# Side-chain swaps in an antibody against a Fictibacillus HPr domain-containing protein

The target, an HPr domain-containing protein from Fictibacillus: MKTYCFLQEKMNSRTISKLVHKANEFEECQIYFEFDNCQMNAKSMLSMSKLSGMAGLCCITAQGQDQQDALEGIREICAGKLV

The starting antibody Fv, numbered sequentially along each chain: VH: QVQLQESGPGLVKPSQTLSLTCSFSGFSLSSGENAVGWIRQPSGKGLEWLAHIFPGDFTFYNPSLKSRLTISKDTSKNQVSLKITSVTAADTAVYFCARADLYEVALDSWGQGTLVTVSS VL: DIQMTQSTSSLSASVGDRVTITCRASQSVINNLNWYQQKPGKAVKLLIYWASKLQSGVPSRFSGSGSGTDYTLTISSLQQEDFATYFCQQLWGAALTFGQGTKLEIK

The predicted pose of the binder on its target:
């Protein structure tokens, strides 16, 4: 299951950390970010740190149990709804 | 220039808590561009990641050791600390701290390490 | 956890040789892989990040390649100062893991 998210502001470690913590709530789901031909595991803080300073369109993939809830939670953080 | 230096007790008795301090200069944890992690190496063996601390006090631990580890920071002193509870001989190692540059996503600057021996 | 295997623990070569060091992951790490150099008495040095990108200040004789589960570090013309132990490290998993190291000995 895939969705797209527009990163409205340059990513910082606070936002990336929130994404990583949210992704880790979904133990039976694999979650990937894709940006500029790079793939990052949403559950790995160092992998996700590649998004630092990036803004623009990002593809997010979730595969597994609760994949729709995982994508919804991730999109809310990308949109800044979870402060 | 980026510099990191570990300090620790040298010798710790089994069952005690090991406390380590990483003092660094040339970067800040408050800027959002840097993280600090701890890695250890038993004599003649490979590297084992222990923990990282990120801006905003976000912490990440090696799952196999998580119940025994606590990483913390003092941003005003440019220091990061690691505690390991209930130590055994298996915790004898050289302990390194390192900066993770969040743009390269790598441990690009390491301290020289401090030896900690767990012995009766 | 993702296990990183460096099948060769020790390798001997001569100055001027082309040397390759291999690293295999227990699952795909999709270029989330770094290479480090460790010399006795010196701080660990980052060589290659994101599988193939050369760290600033590292000689151009070092290169990284690979994909999926299989990655290599290449030294195109071995120099005397390249005597060291080399580690791969993956950052795809929630836990960081290192290969056990390959010790490069110069004949």
């Amino acid at each position: 299951m895939k969705t797209y998210c527009f990163l409205q502001e340059k990513m910082n470690s606070r936002t990336i950390s929130k994404l990583v913590h949210k992704a880790n709530e979904f133990e039976e789901c694999q979650i990937y970010f894709e940006f500029d031909n790079c793939q990052m595991n949403a559950k790995s803080m160092l992998s996700m740190s590649k998004l630092s300073g990036m803004a623009g369109l990002c593809c997010i993939t979730a595969q597994g149990q609760d994949q729709q809830d995982a994508l919804e939670g991730i999109r809310e953080i990308c949109a800044g709804k979870l402060v | 220039q980026v510099q990191l230096q570990e300090s620790g007790p040298g010798l710790v008795k089994p069952s005690q808590t090991l406390s380590l301090t990483c003092s660094f200069s040339g970067f800040s944890l408050s800027s959002g561009e840097n993280a600090v992690g701890w890695i250890r190496q038993p004599s003649g063996k490979g590297l084992e990641w222990l923990a990282h601390i990120f801006p905003g006090d976000f912490t990440f631990y090696n799952p196999s050791l998580k119940s025994r580890l606590t990483i913390s920071k003092d941003t005003s002193k440019n220091q990061v600390s690691l505690k390991i509870t209930s130590v055994t001989a298996a915790d004898t190692a050289v302990y390194f701290c390192a900066r993770a540059d969040l743009y390269e996503v790598a441990l690009d600057s390491w301290g020289q390490g401090t030896l900690v021996t767990v012995s009766s | 956890d993702i296990q990183m295997t460096q099948s060769t623990s020790s390798l001997s070569a001569s100055v001027g040789d082309r040397v390759t060091i291999t690293c295999r992951a227990s699952q795909s790490v999709i270029n989330n892989l770094n290479w480090y150099q460790q010399k006795p008495g010196k701080a660990v040095k980052l060589l290659i990040y994101w599988a193939s990108k050369l760290q600033s200040g590292v000689p151009s004789r070092f290169s990284g390649s690979g994909s999926g589960t299989d990655y290599t570090l290449t030294i195109s013309s071995l120099q005397q100062e390249d005597f060291a132990t080399y580690f791969c490290q993956q950052l795809w998993g929630a836990a960081l893991t290192f290969g056990q190291g390959t010790k490069l000995e110069i004949k």

All structures and outcomes described here were computed, not measured in experiments.

## The heavy-chain loops and the light-chain edge

Round 1 made the swap heavy-chain L102→I in CDR-H3, where leucine rested against target S49. The variant underperformed the starting design in silico by a wide margin. It could not be placed on the target with confidence, so its contacts were unknown. Isoleucine branches closer to the backbone than leucine does, which may have disturbed the loop.

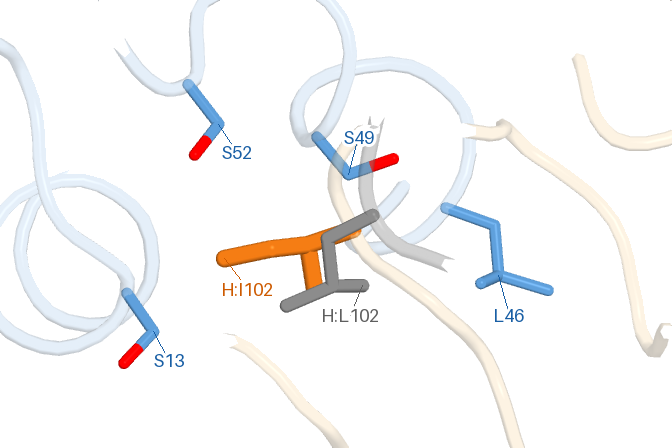
Heavy-chain L102→I near target S13, L46, S49 and S52, with the old side chain gray, the new one orange and target residues blue. Only one of the repeated predictions is pictured each time, with dashes for its possible hydrogen bonds; the description keeps to bonds found in a majority of the models.

Round 2 combined heavy-chain F58→D + light-chain I30→N. The phenylalanine, in CDR-H2, lay along target helix residues R14, S17 and H21, while the isoleucine, in CDR-L1, touched target Q39. The pair was predicted to boost binding and became the best design so far. The aspartate hydrogen-bonded to target S17 and the asparagine to target Q39, although heavy-chain P55 left target S13. Giving polar residues polar partners may have helped, but neither swap could be credited alone.

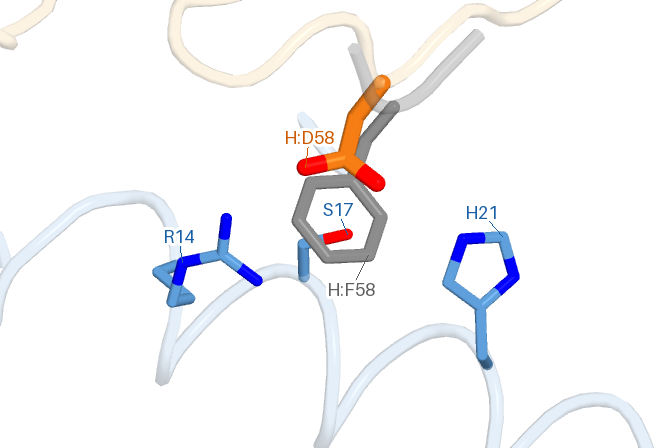
Heavy-chain F58→D beside target R14, S17 and H21.

Round 3 tried heavy-chain F60→Y, adding a hydroxyl to a CDR-H2 ring that sat against target V20, H21 and M45. Predicted binding was essentially unchanged, and phenylalanine stayed. Tyrosine still touched target M45 but exchanged the other contacts for a hydrogen bond to target S17, plausibly an even trade.

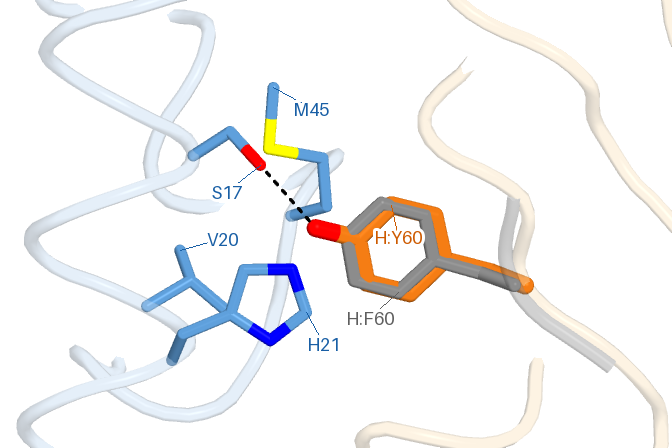
Heavy-chain F60→Y among target S17, V20, H21 and M45.

Round 4 introduced light-chain A94→P in CDR-L3, where alanine only grazed target loop residues K43 and S44. By the model, this variant was more likely to bind, and proline was carried forward. It grazed the same residues, so contacts did not explain the gain. Proline restricts backbone rotation and may have steadied the loop in a useful shape.

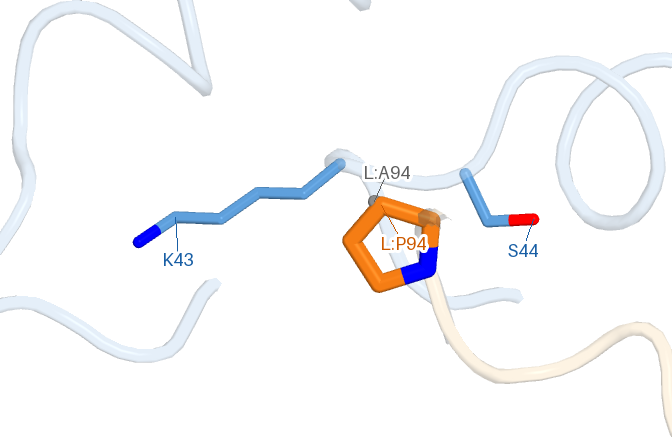
Light-chain A94→P next to target K43 and S44.

Round 5 repeated heavy-chain F60→Y on the proline-containing design, in which phenylalanine still met target V20, H21 and M45. The variant ran about level with the best design so far in silico and was set aside. Tyrosine again touched target M45 and bonded to target S17, suggesting that the light-chain proline had little influence here.

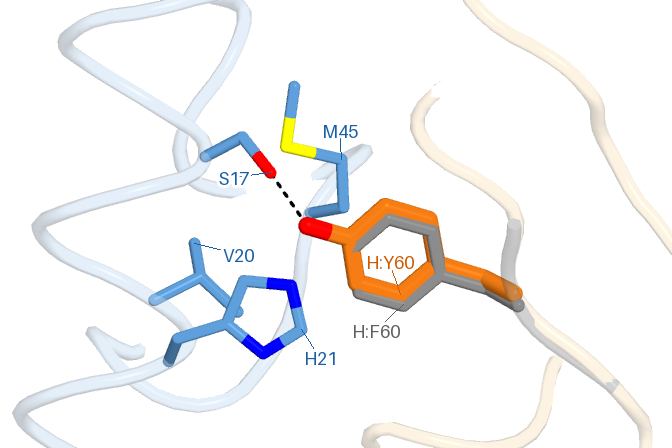
Heavy-chain F60→Y with target S17, V20, H21 and M45.

Round 6 made heavy-chain D58→I, replacing the aspartate that touched and hydrogen-bonded to target S17. The swap was expected to enhance affinity and was kept. Isoleucine merely brushed target S13, S17 and M45, but in CDR-H3, heavy-chain Y103 gained a backbone hydrogen bond to target K50 and contact with target G53. The benefit may have come from a shift in how the antibody sat, or from no longer stripping water from a charged group.

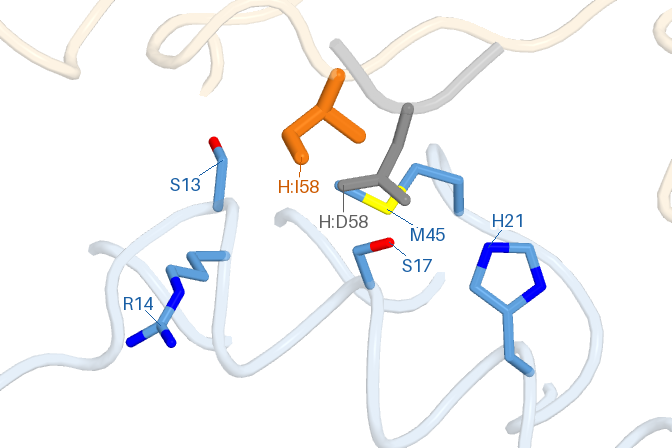
Heavy-chain D58→I near target S13, R14, S17, H21 and M45.

## CDR-L3 and the target loop

Round 7 tested light-chain P94→D, at a proline that by then leaned on target K43. The variant was less likely to bind, by the model, so proline remained. Despite its opposite charge, aspartate formed no salt bridge and scarcely reached that lysine. Heavy-chain L102 lost its backbone hydrogen bond to target S52, and heavy-chain Y103 left target S52 and G53. As with alanine, a more flexible loop may have been the drawback.

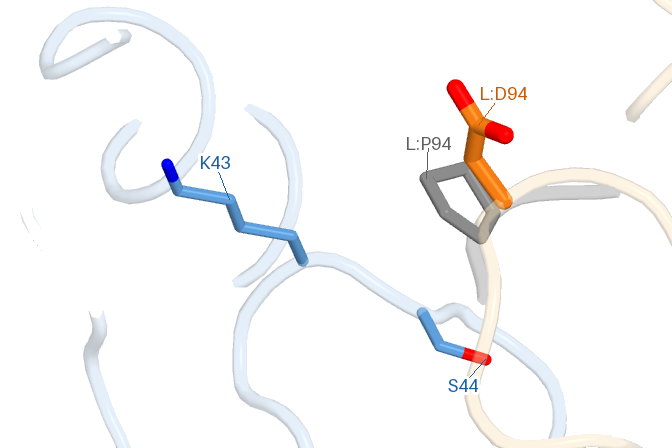
Light-chain P94→D beside target K43 and S44.

Round 8 moved one residue along with light-chain G93→L. The glycine backbone had hydrogen-bonded to target S44. This swap was predicted to diminish binding sharply and was dropped. Leucine lost the bond and only skimmed target N41 and S44. Although light-chain P94 gained contact with target S44, heavy-chain H52 parted from target L46, and heavy-chain Y103 from target K50 and G53. Glycine, having no side chain, probably allowed a close approach or backbone bend that leucine could not.

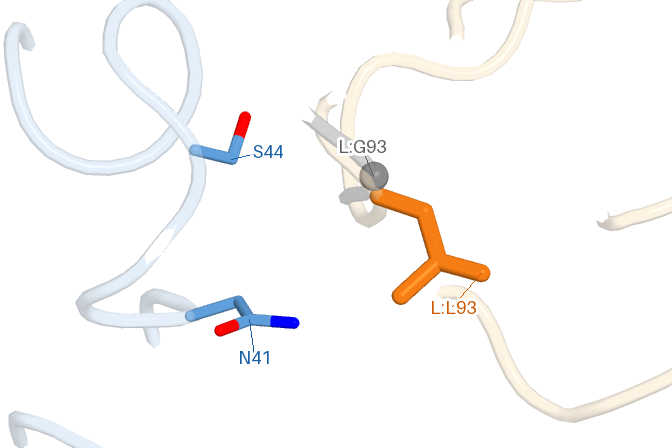
Light-chain G93→L near target N41 and S44.

Round 9 replaced the same glycine, bonded to target S44, through light-chain G93→Y. The variant underperformed the best design so far in silico, and glycine was retained. Tyrosine also lost that bond and made little contact with target N41 and S44, while heavy-chain L102 lost its bond to target S52. Aliphatic and aromatic replacements had both cost the same interaction, suggesting that the site had little room for a side chain.

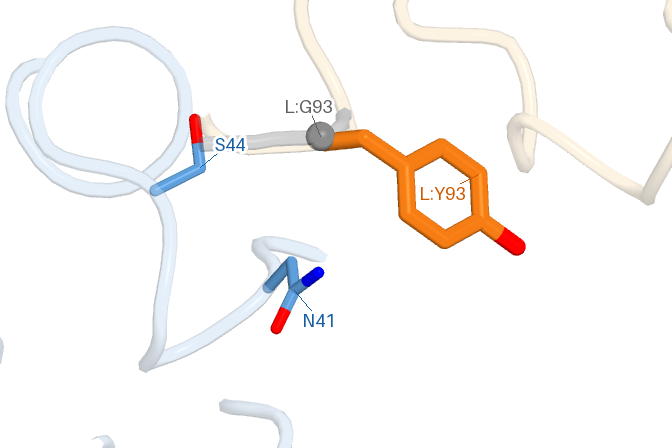
Light-chain G93→Y near target N41 and S44.

## Around target Q39 and the M45–K50 helix

Round 10 paired heavy-chain F54→A + light-chain W92→Y. The CDR-H2 phenylalanine covered target M45 and L46. The CDR-L3 tryptophan spanned target strand residues Y32, Q39, M40 and N41, and its backbone hydrogen-bonded to the last of these. Together the swaps were expected to reduce affinity greatly, and neither was kept. No reliable bound arrangement emerged. Shrinking both aromatic side chains probably removed too much packing surface, though their separate costs were unknown.

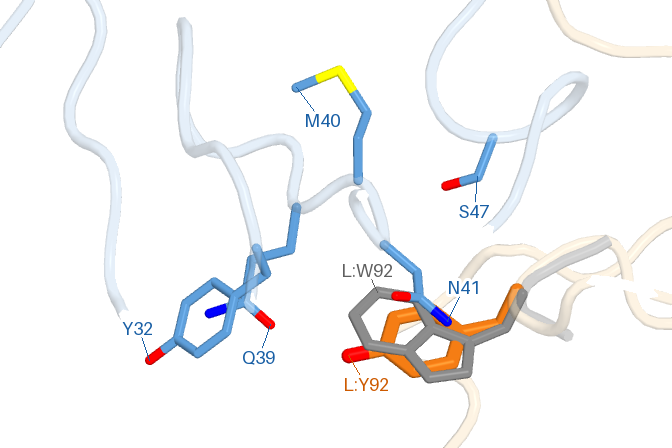
Light-chain W92→Y, overlaid on the earlier design's pose, with target Y32, Q39, M40, N41 and S47.

Round 11 made heavy-chain H52→L, at a CDR-H2 histidine touching target L46. The swap was predicted to diminish binding, so histidine stayed. Leucine still met target L46, but heavy-chain L102 lost its bond to target S52 and heavy-chain Y103 its contact with target G53. The flat, polar histidine ring may have supported neighbouring CDR-H3 in a way leucine could not.

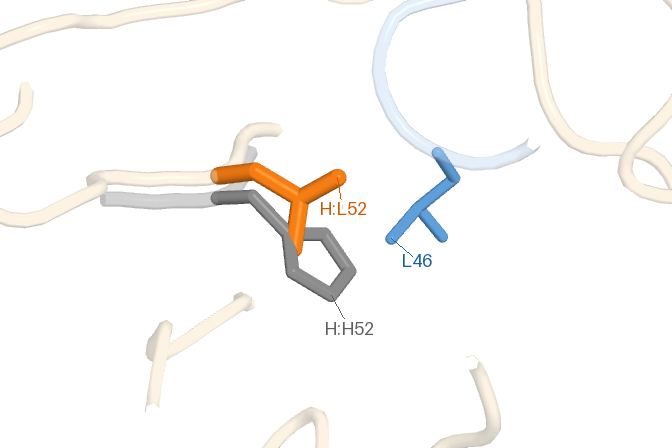
Heavy-chain H52→L beside target L46.

Round 12 combined light-chain N32→D + light-chain L91→V. The CDR-L1 asparagine hydrogen-bonded to target S47 and the backbone of target Q39. The CDR-L3 leucine nestled against target L46 and S47, with its backbone bonded to target S44. By the model, the variant was far less likely to bind, and both swaps were discarded.

Aspartate kept the bond to target S47 and formed a salt bridge with target K50, but lost the bond to target Q39. Valine exchanged leucine's contacts for a backbone-to-backbone hydrogen bond with target S47. Among other shifts, heavy-chain Y103 released target K50 and S52. The new polar interactions apparently did not make up for those displaced.

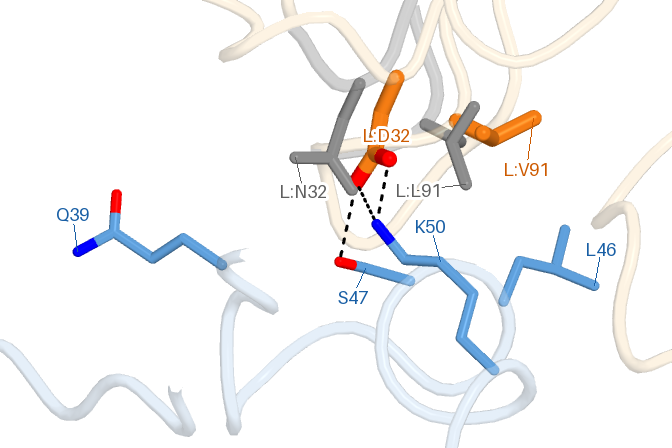
Light-chain N32→D + light-chain L91→V among target Q39, L46, S47 and K50.

Round 13 took light-chain L91→V alone, again replacing the leucine that engaged target S44, L46 and S47. It underperformed the best design so far in silico, though less severely than the pair, and was not kept. Valine again made only the backbone bond to target S47, and CDR-H3 lost contacts with target S52. The shorter side chain probably could not reach target L46. The milder decline also implied that aspartate had added to the pair's penalty.

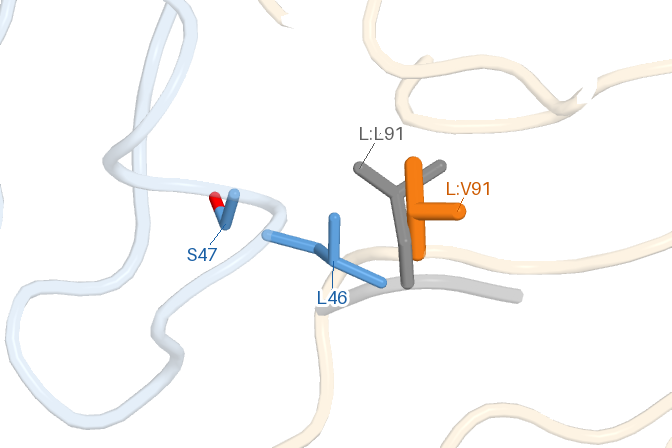
Light-chain L91→V next to target L46 and S47.

Round 14 tried heavy-chain F54→Y on the ring covering target M45 and L46. This variant outperformed the best design so far in silico and took its place. Tyrosine held target M45 but no longer L46, while heavy-chain H52 left target L46 and heavy-chain V105 left target S49. These losses did not explain the improvement. The hydroxyl may have suited a partly exposed position while the ring preserved contact with the methionine.

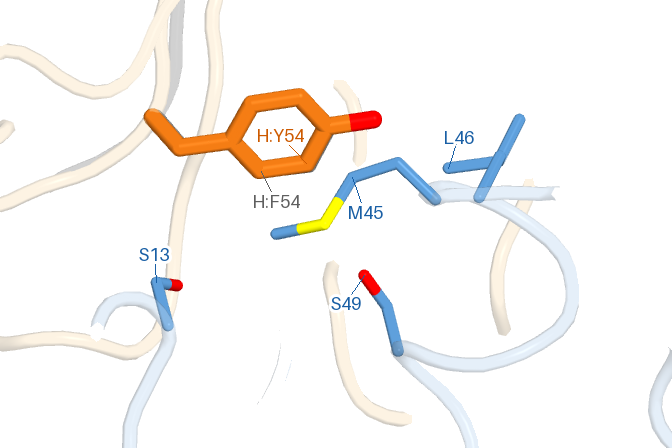
Heavy-chain F54→Y with target S13, M45, L46 and S49.

Round 15 made light-chain N32→E, at the asparagine linking target S47 and the target Q39 backbone. The swap was expected to reduce affinity markedly and was rejected. Glutamate bonded to target S47 and formed a salt bridge with target K50, and light-chain K53 no longer sat close to that like charge. Yet, as with aspartate, the bond to target Q39 disappeared. An amide can donate a hydrogen bond to a backbone carbonyl and a carboxylate cannot, which may explain why both acids fared poorly.

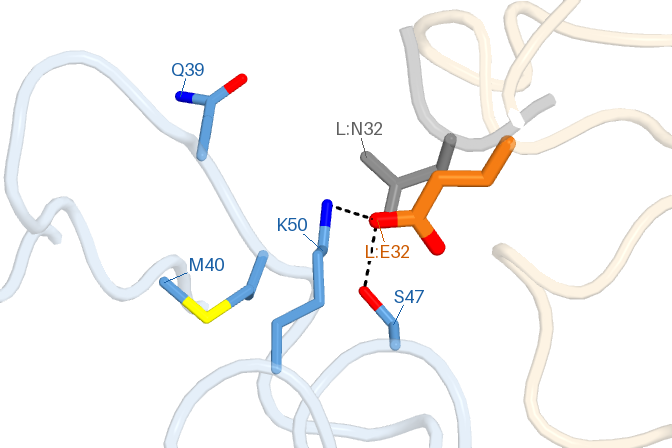
Light-chain N32→E among target Q39, M40, S47 and K50.

## The whole interface

The best design overall carried heavy-chain F54→Y + heavy-chain F58→I + light-chain I30→N + light-chain A94→P. It far outperformed the starting design in silico, and its interface was confidently predicted.

Its sequence: VH: QVQLQESGPGLVKPSQTLSLTCSFSGFSLSSGENAVGWIRQPSGKGLEWLAHIYPGDITFYNPSLKSRLTISKDTSKNQVSLKITSVTAADTAVYFCARADLYEVALDSWGQGTLVTVSS VL: DIQMTQSTSSLSASVGDRVTITCRASQSVNNNLNWYQQKPGKAVKLLIYWASKLQSGVPSRFSGSGSGTDYTLTISSLQQEDFATYFCQQLWGPALTFGQGTKLEIK

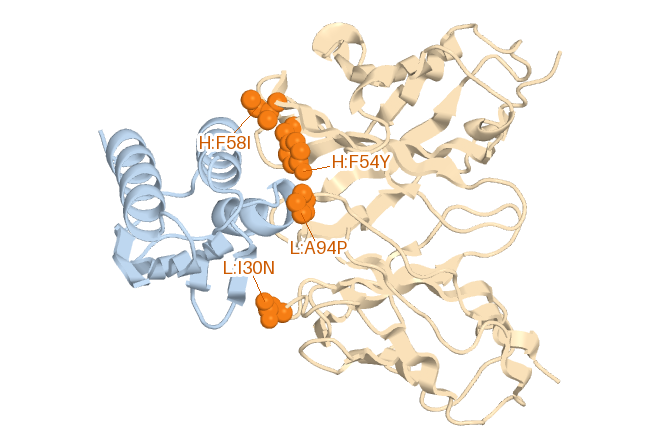
The final complex, with the target pale blue, the antibody pale orange and side chains that differ from the start as orange spheres.

The predictions favored a closely fitted light-chain core: the amide of light-chain N32 between target Q39 and S47, the reach of light-chain L91 toward target L46, and the bare backbone of light-chain G93 against target S44, followed by rigid light-chain P94. Light-chain W92 supplied a broad ring over the target strands and light-chain N30 a polar partner for target Q39, though neither was tested alone.

On the heavy chain, they favored tyrosine at 54 and either phenylalanine or tyrosine at 60 around target M45, histidine over leucine at 52, isoleucine over aspartate at 58, and leucine over isoleucine at 102. Heavy-chain Y103 and V105, never swapped, covered the target helix from L46 to G53. The predictions argued against bulk at light-chain 93, shrinking heavy-chain 54 and light-chain 92 together, and placing acids at light-chain 32 or 94, even with a target lysine close by.